The starting design is a 64-residue helical minibinder that has no reliable modelled position on its target, ribonuclease P/MRP protein subunit POP5 from Chalcidoidea. All structures and binding effects described here are inferred by computation, and none has been observed.

Target: MVRYKNRYITIQVSSKKEKFANKPLNLKPQAVHEAIQKKVLEMYGDYGIAAIKAGFSAKYCNAHTRIALIKIRHGPHMFLLKALPKINDVGGNHVNVKIMYIGATMKHCFIFIKNYQREKLQSMWKEMKNDNERKELEKALMTMDPAMKDLL

Starting binder: DERERIIEEIKEAVEELEEKEKDSEAYRRLAKEVEKVVKIVERSKLSPKIIEFVLDFLELFAFI

Predicted starting complex, target first:
Amino acid sequence: MVRYKNRYITIQVSSKKEKFANKPLNLKPQAVHEAIQKKVLEMYGDYGIAAIKAGFSAKYCNAHTRIALIKIRHGPHMFLLKALPKINDVGGNHVNVKIMYIGATMKHCFIFIKNYQREKLQSMWKEMKNDNERKELEKALMTMDPAMKDLL
Amino acid sequence: DERERIIEEIKEAVEELEEKEKDSEAYRRLAKEVEKVVKIVERSKLSPKIIEFVLDFLELFAFI
Repeated sequence: MVRYKNRYITIQVSSKKEKFANKPLNLKPQAVHEAIQKKVLEMYGDYGIAAIKAGFSAKYCNAHTRIALIKIRHGPHMFLLKALPKINDVGGNHVNVKIMYIGATMKHCFIFIKNYQREKLQSMWKEMKNDNERKELEKALMTMDPAMKDLL
Repeated sequence: DERERIIEEIKEAVEELEEKEKDSEAYRRLAKEVEKVVKIVERSKLSPKIIEFVLDFLELFAFI
């Protein structure tokens, strides 16, 4: 069975300047897609646009974490490695874009995102007043991990 | 009140998960585990900030 070689790029988009960290950012797949195409066009012209056209899509966008997952063919993904950090505008917002992870499969990227979110949650455990609620939630979240393996 | 709004967003995310692949045994098992998480959240006194992390995990799973 013939399969195309893909790369999956996990990015985080953050508002620049005085608005820090925990503020949600309305990330829509179309806005992320358009911002990338605009930067690739600016840097590489029609050649870059044609190179990424097949197989390029934004797959996952979460407003609270500001994380997006980008699918692209192997080879053309090199245009995105250069373009992504130079994006300053997504959906009308002035932003910084950080590449967090590059994976060969969506599964690896989802595991990365899950572990990132787990680490952020764990940094907040110290602020919780009720150890029982912490333990119950942690147990429940850990139980979902095996179920996720069955889907992948 | 803020807590209850976030809980409603969590329930909406669960409904999206259930609609994706209704007849898959793997999705059925995931949905059962998610229901356990929802019950813990509903009975808990966890802050809205912690509950938002639960929503973030559910949104991630909805795209698998």

Round 1 makes p.Asp56Asn in the binder's third helix, where the aspartate has no dependable contacts to describe. The mutation is computed to be favorable, and this variant becomes the parent sequence. The binder now settles with Asn56 against target Thr65, perhaps because a neutral amide is easier to bury than a carboxylate.

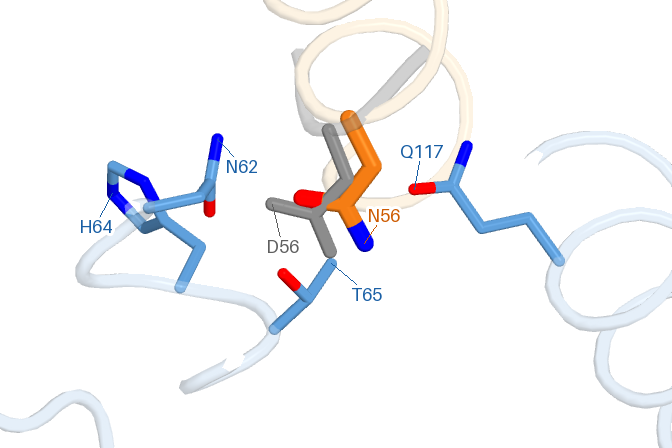
Binder p.Asp56Asn near target Asn62, His64, Thr65 and Gln117, with the old side chain gray, the new one orange and target residues blue. In every panel, a dashed line is a polar contact in that particular model; the text follows the consensus of the predictions, so the two can differ.

Round 2 tries p.Phe57Tyr on a ring that rests against target Gln117 and Arg118. The variant is predicted to bind worse, and its placement becomes uncertain. The added hydroxyl may lack room or a partner.

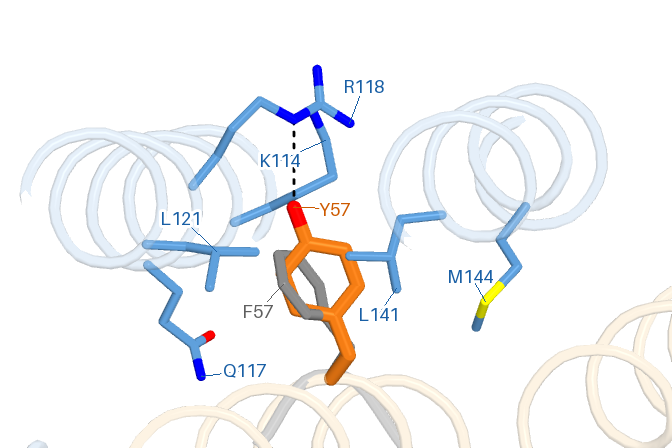
Binder p.Phe57Tyr near target Gln117, Arg118 and Leu121.

Round 3 pairs p.Tyr27Phe in helix 2 with p.Ile64Gln at the C-terminus. The old residues touch target Leu151 and Phe110, respectively. The pair is computed to be strongly unfavorable. No clear pose remains, and the two effects cannot be separated.

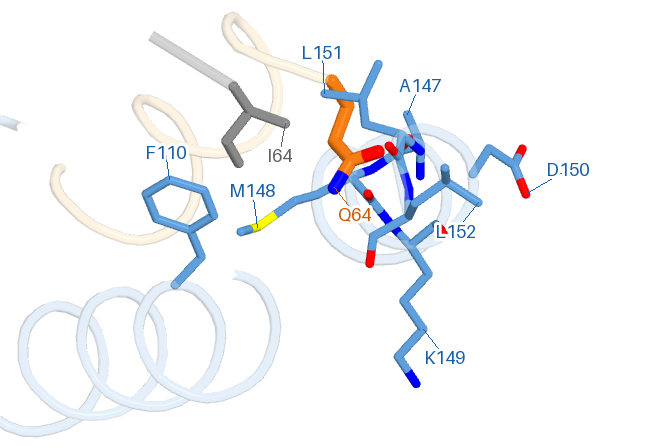
Binder p.Ile64Gln, overlaid on the parent's pose, near target Phe110, Met148 and Leu151.

In round 4, p.Ile40Val shortens a helix 2 side chain lying on target Glu136 and Leu137, while p.Lys49Arg alters a helix 3 residue beside target Met124. Together they are predicted to be very harmful, leaving no dependable docking. Either lost hydrophobic bulk or the broader charged group could be responsible.

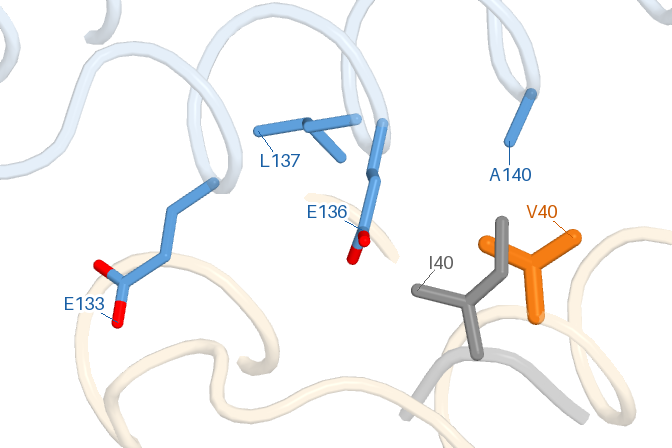
Binder p.Ile40Val near target Glu136, Leu137 and Ala140.

Round 5 combines p.Ile50Phe with p.Ile64Gln. Ile50 nestles among target Met124, Trp125 and Met128, and Ile64 meets target Phe110. The result is far inferior by the score and cannot be placed reliably. A rigid ring might crowd the Ile50 site, but that mutation is not tested alone.

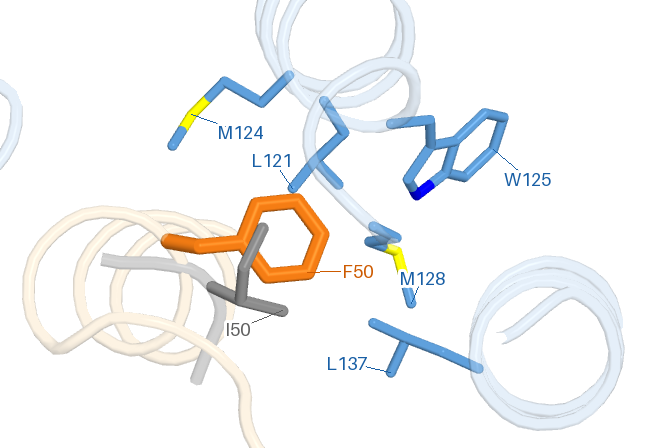
Binder p.Ile50Phe near target Met124, Trp125 and Met128.

Round 6 introduces p.Phe63His in the binder's tail, which contacts target Tyr60, Met106 and Phe110. Binding is predicted to be worse, with no settled pose. This greasy patch probably suits phenylalanine better than a smaller, polar imidazole.

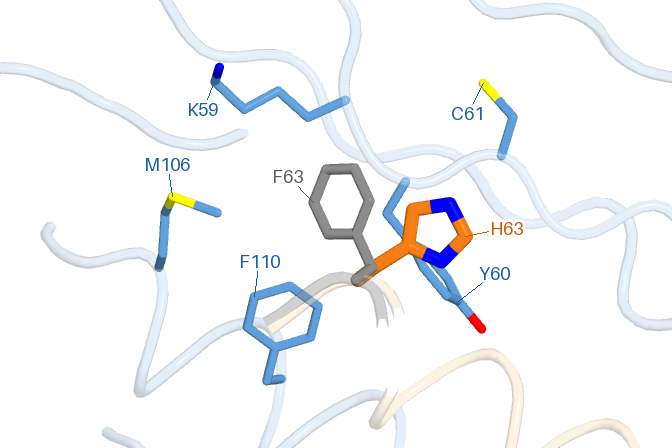
Binder p.Phe63His near target Tyr60, Met106 and Phe110.

Round 7 brings p.Lys49Arg together with p.Leu55Met, at residues touching target Met124 and His64, respectively. The combination is computed to be highly unfavorable, and the docking becomes unclear. Both variants containing Arg49 fare badly, which casts suspicion on it without isolating it.

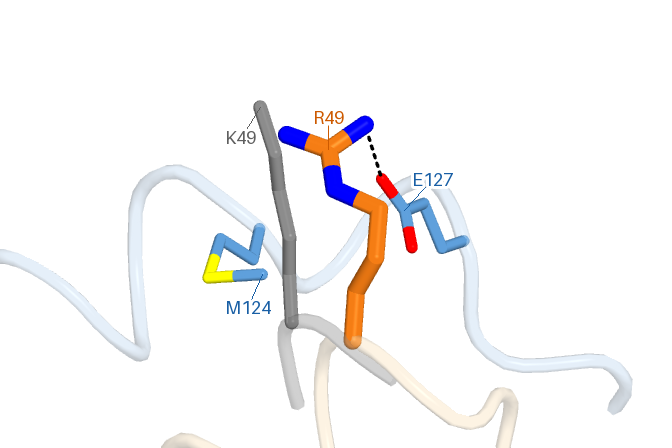
Binder p.Lys49Arg near target Met124 and Glu127.

Round 8 joins p.Leu58Ile to p.Ile64Gln. Leu58 has no consistent contact with the target, while Ile64 leans on target Phe110. This variant is predicted to bind better and becomes the parent sequence.

Ile58 reaches target Met144, and Gln64 keeps the Phe110 contact. Binder Glu9 picks up target His64, and binder Lys36 and Val37 meet target Thr143. Meanwhile, binder Ala26, Tyr27 and Arg29 lose their contacts with target Asp150 and Leu151, including a salt bridge. The new hydrophobic contact may help, though neither mutation can take sole credit. Gln64 is evidently tolerable in this company.

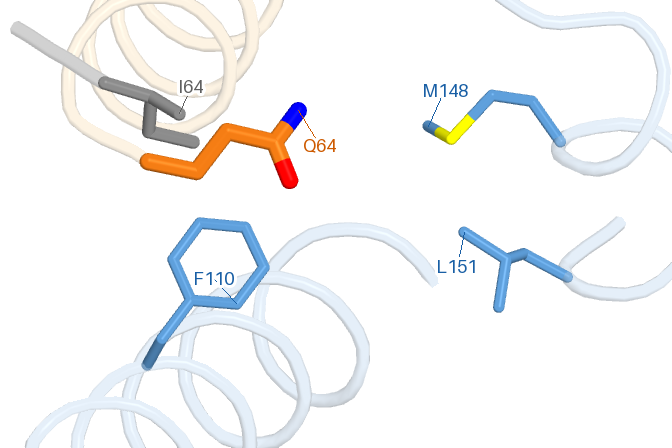
Binder p.Ile64Gln near target Phe110, Met148 and Leu151.

Round 9 applies p.Glu59Ser to a helix 3 residue that hydrogen-bonds to target Asn62. The mutation is predicted to be very harmful, and the binder has no trustworthy position. Serine is probably too short to preserve that bond.

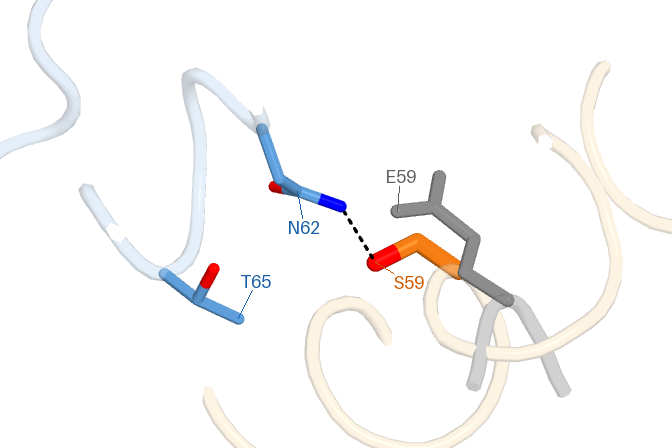
Binder p.Glu59Ser near target Asn62 and Thr65.

With p.Phe61Trp, round 10 enlarges a ring lying against target Met144 and Asp145. Predicted binding is much worse. Trp61 retains only Met144, and although binder Lys49 gains target Met124, the contacts of binder Glu9 with target His64 and binder Ile40 with target Thr143 disappear. The indole may be too bulky to seat well.

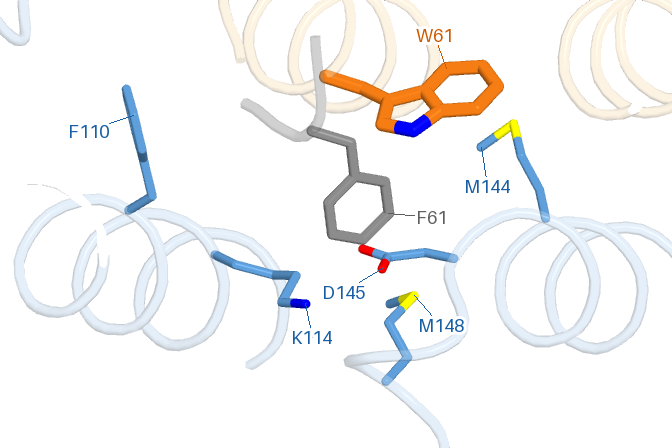
Binder p.Phe61Trp near target Phe110, Met144 and Asp145.

Round 11 tests p.Phe57Tyr in the current parent sequence, where Phe57 is surrounded by target Gln117, Leu121, Met144 and Met148. It is far inferior by the score, again without a clear pose. Both tests suggest that this site disfavors a hydroxyl on the ring.

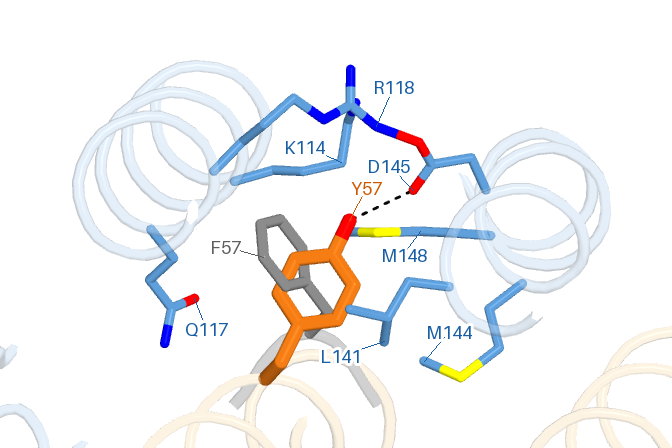
Binder p.Phe57Tyr near target Gln117, Met144 and Met148.

Round 12 makes p.Ile50Ala, where the isoleucine now touches target Met124, Met128, Glu133 and Leu137. The mutation is computed to be unfavorable. Ala50 keeps only Met124, and the binder shifts, bringing helix 2 onto target Met144 and Ala147 while giving up contacts with His64 and Thr143. A methyl group likely underfills a site that prefers a medium-sized aliphatic chain.

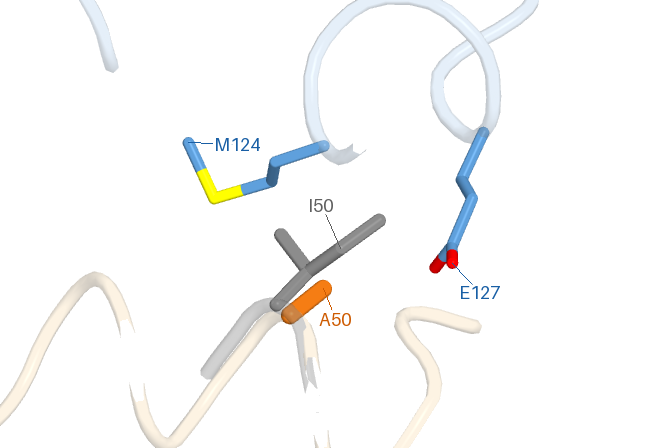
Binder p.Ile50Ala near target Met124 and Glu127, with the old binder overlaid on the new pose.

Round 13 uses p.Phe53Met on a helix 3 ring set against target Lys120, Leu121 and Met124. The variant is predicted to bind worse. Met53 keeps all three partners, so local contacts do not explain the result, though contacts with target His64 and Thr143 lapse elsewhere. A flat ring may brace the helix better than a flexible chain.

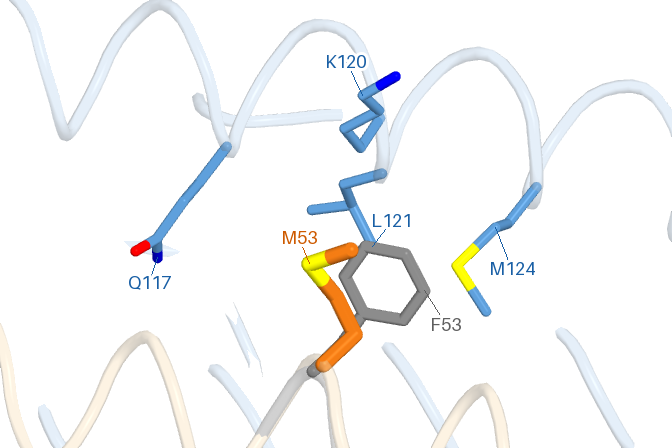
Binder p.Phe53Met near target Lys120, Leu121 and Met124.

In round 14, p.Leu60Glu replaces a leucine tucked among target Tyr60, Phe110, Ile113 and Lys114. This is predicted to be harmful. Glu60 holds only Ile113, and the binder moves, with helix 2 gaining target Met144 and Ala147. Burying a charge in this largely hydrophobic pocket is probably costly, even with a lysine nearby.

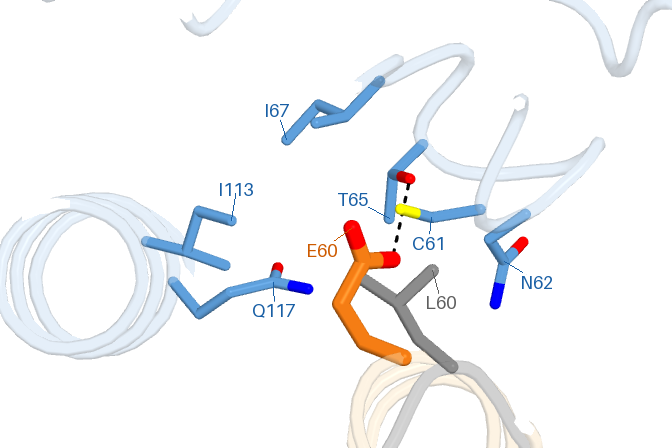
Binder p.Leu60Glu near target Asn62, Thr65 and Ile113, with the old binder overlaid on the new pose.

Round 15 makes p.Glu33Ser in helix 2, where the glutamate only grazes target Thr143 and Met144. The mutation is computed to be strongly favorable, giving a new parent sequence.

Ser33 sits against target Met144 and hydrogen-bonds to the backbone of Asp145. The binder shifts so that its Tyr27, Leu30 and Val37 meet target Ala147, Met144 and Leu141, respectively, while binder Glu9 and Lys36 let go of target His64 and Thr143. A short, neutral side chain plausibly lets the helix approach this acidic loop. Similar contacts appear in rounds 12 and 14, but there they come at the cost of hydrophobic packing on helix 3.

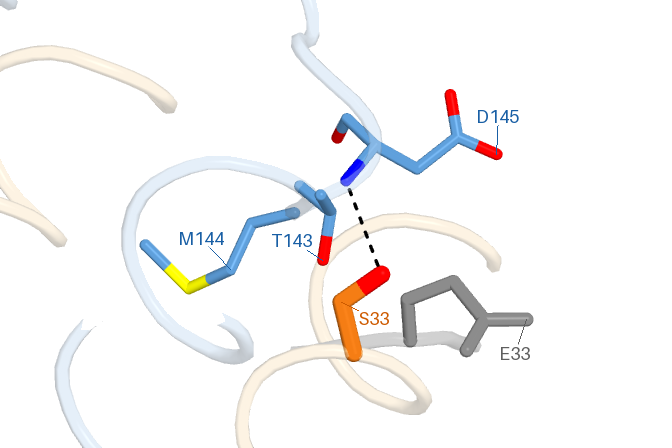
Binder p.Glu33Ser near target Thr143, Met144 and Asp145.

Round 16 tries p.Val37Ala on a helix 2 residue contacting target Ala140 and Leu141. Binding is predicted to be much worse. Ala37 touches target Ala140, Thr143 and Met144 but loses Leu141, and the pose moves again. The Ser33 hydrogen bond goes, along with the Tyr27 and Leu30 contacts, suggesting that valine's bulk holds the helix in register.

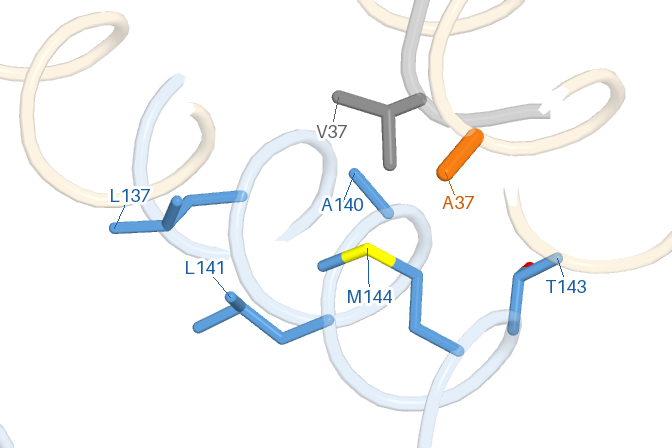
Binder p.Val37Ala near target Ala140, Leu141, Thr143 and Met144.

The best design is the round 15 variant, carrying p.Glu33Ser, p.Asp56Asn, p.Leu58Ile and p.Ile64Gln. It is far superior to the start by the score, and its interface is predicted with confidence.

Final binder: DERERIIEEIKEAVEELEEKEKDSEAYRRLAKSVEKVVKIVERSKLSPKIIEFVLNFIELFAFQ

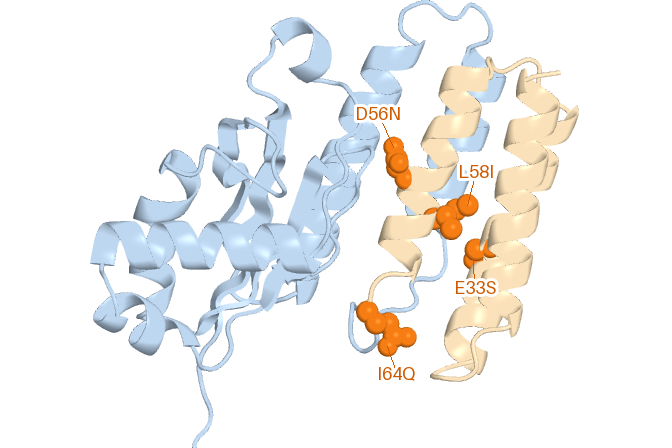
The final complex, with the target pale blue, the binder pale orange and side chains differing from the start shown as orange spheres.

For this target, the predictions favor a hydrophobic face on binder helix 3 and its tail. Ile50 supplies a branched chain for target Met124, Trp125 and Met128, and Leu60 fills the pocket by target Phe110 and Ile113. Phenylalanine is preferred over the alternatives tried at binder positions 53, 57, 61 and 63. Along the polar edge, the models favor neutral Asn56 beside target Thr65 and a Glu59 long enough to reach target Asn62. On helix 2, they favor a small hydrogen-bonding residue at 33 for the target's Asp145 backbone, supported by Val37 on target Ala140 and Leu141.

The predictions argue against shrinking binder positions 37, 50 or 59, placing acids at 33, 56 or 60, adding polarity to the rings at 57 or 63, and swapping the rings at 53 or 61 for a flexible chain or a larger ring, respectively. Ile58 and Gln64 are supported only as a pair.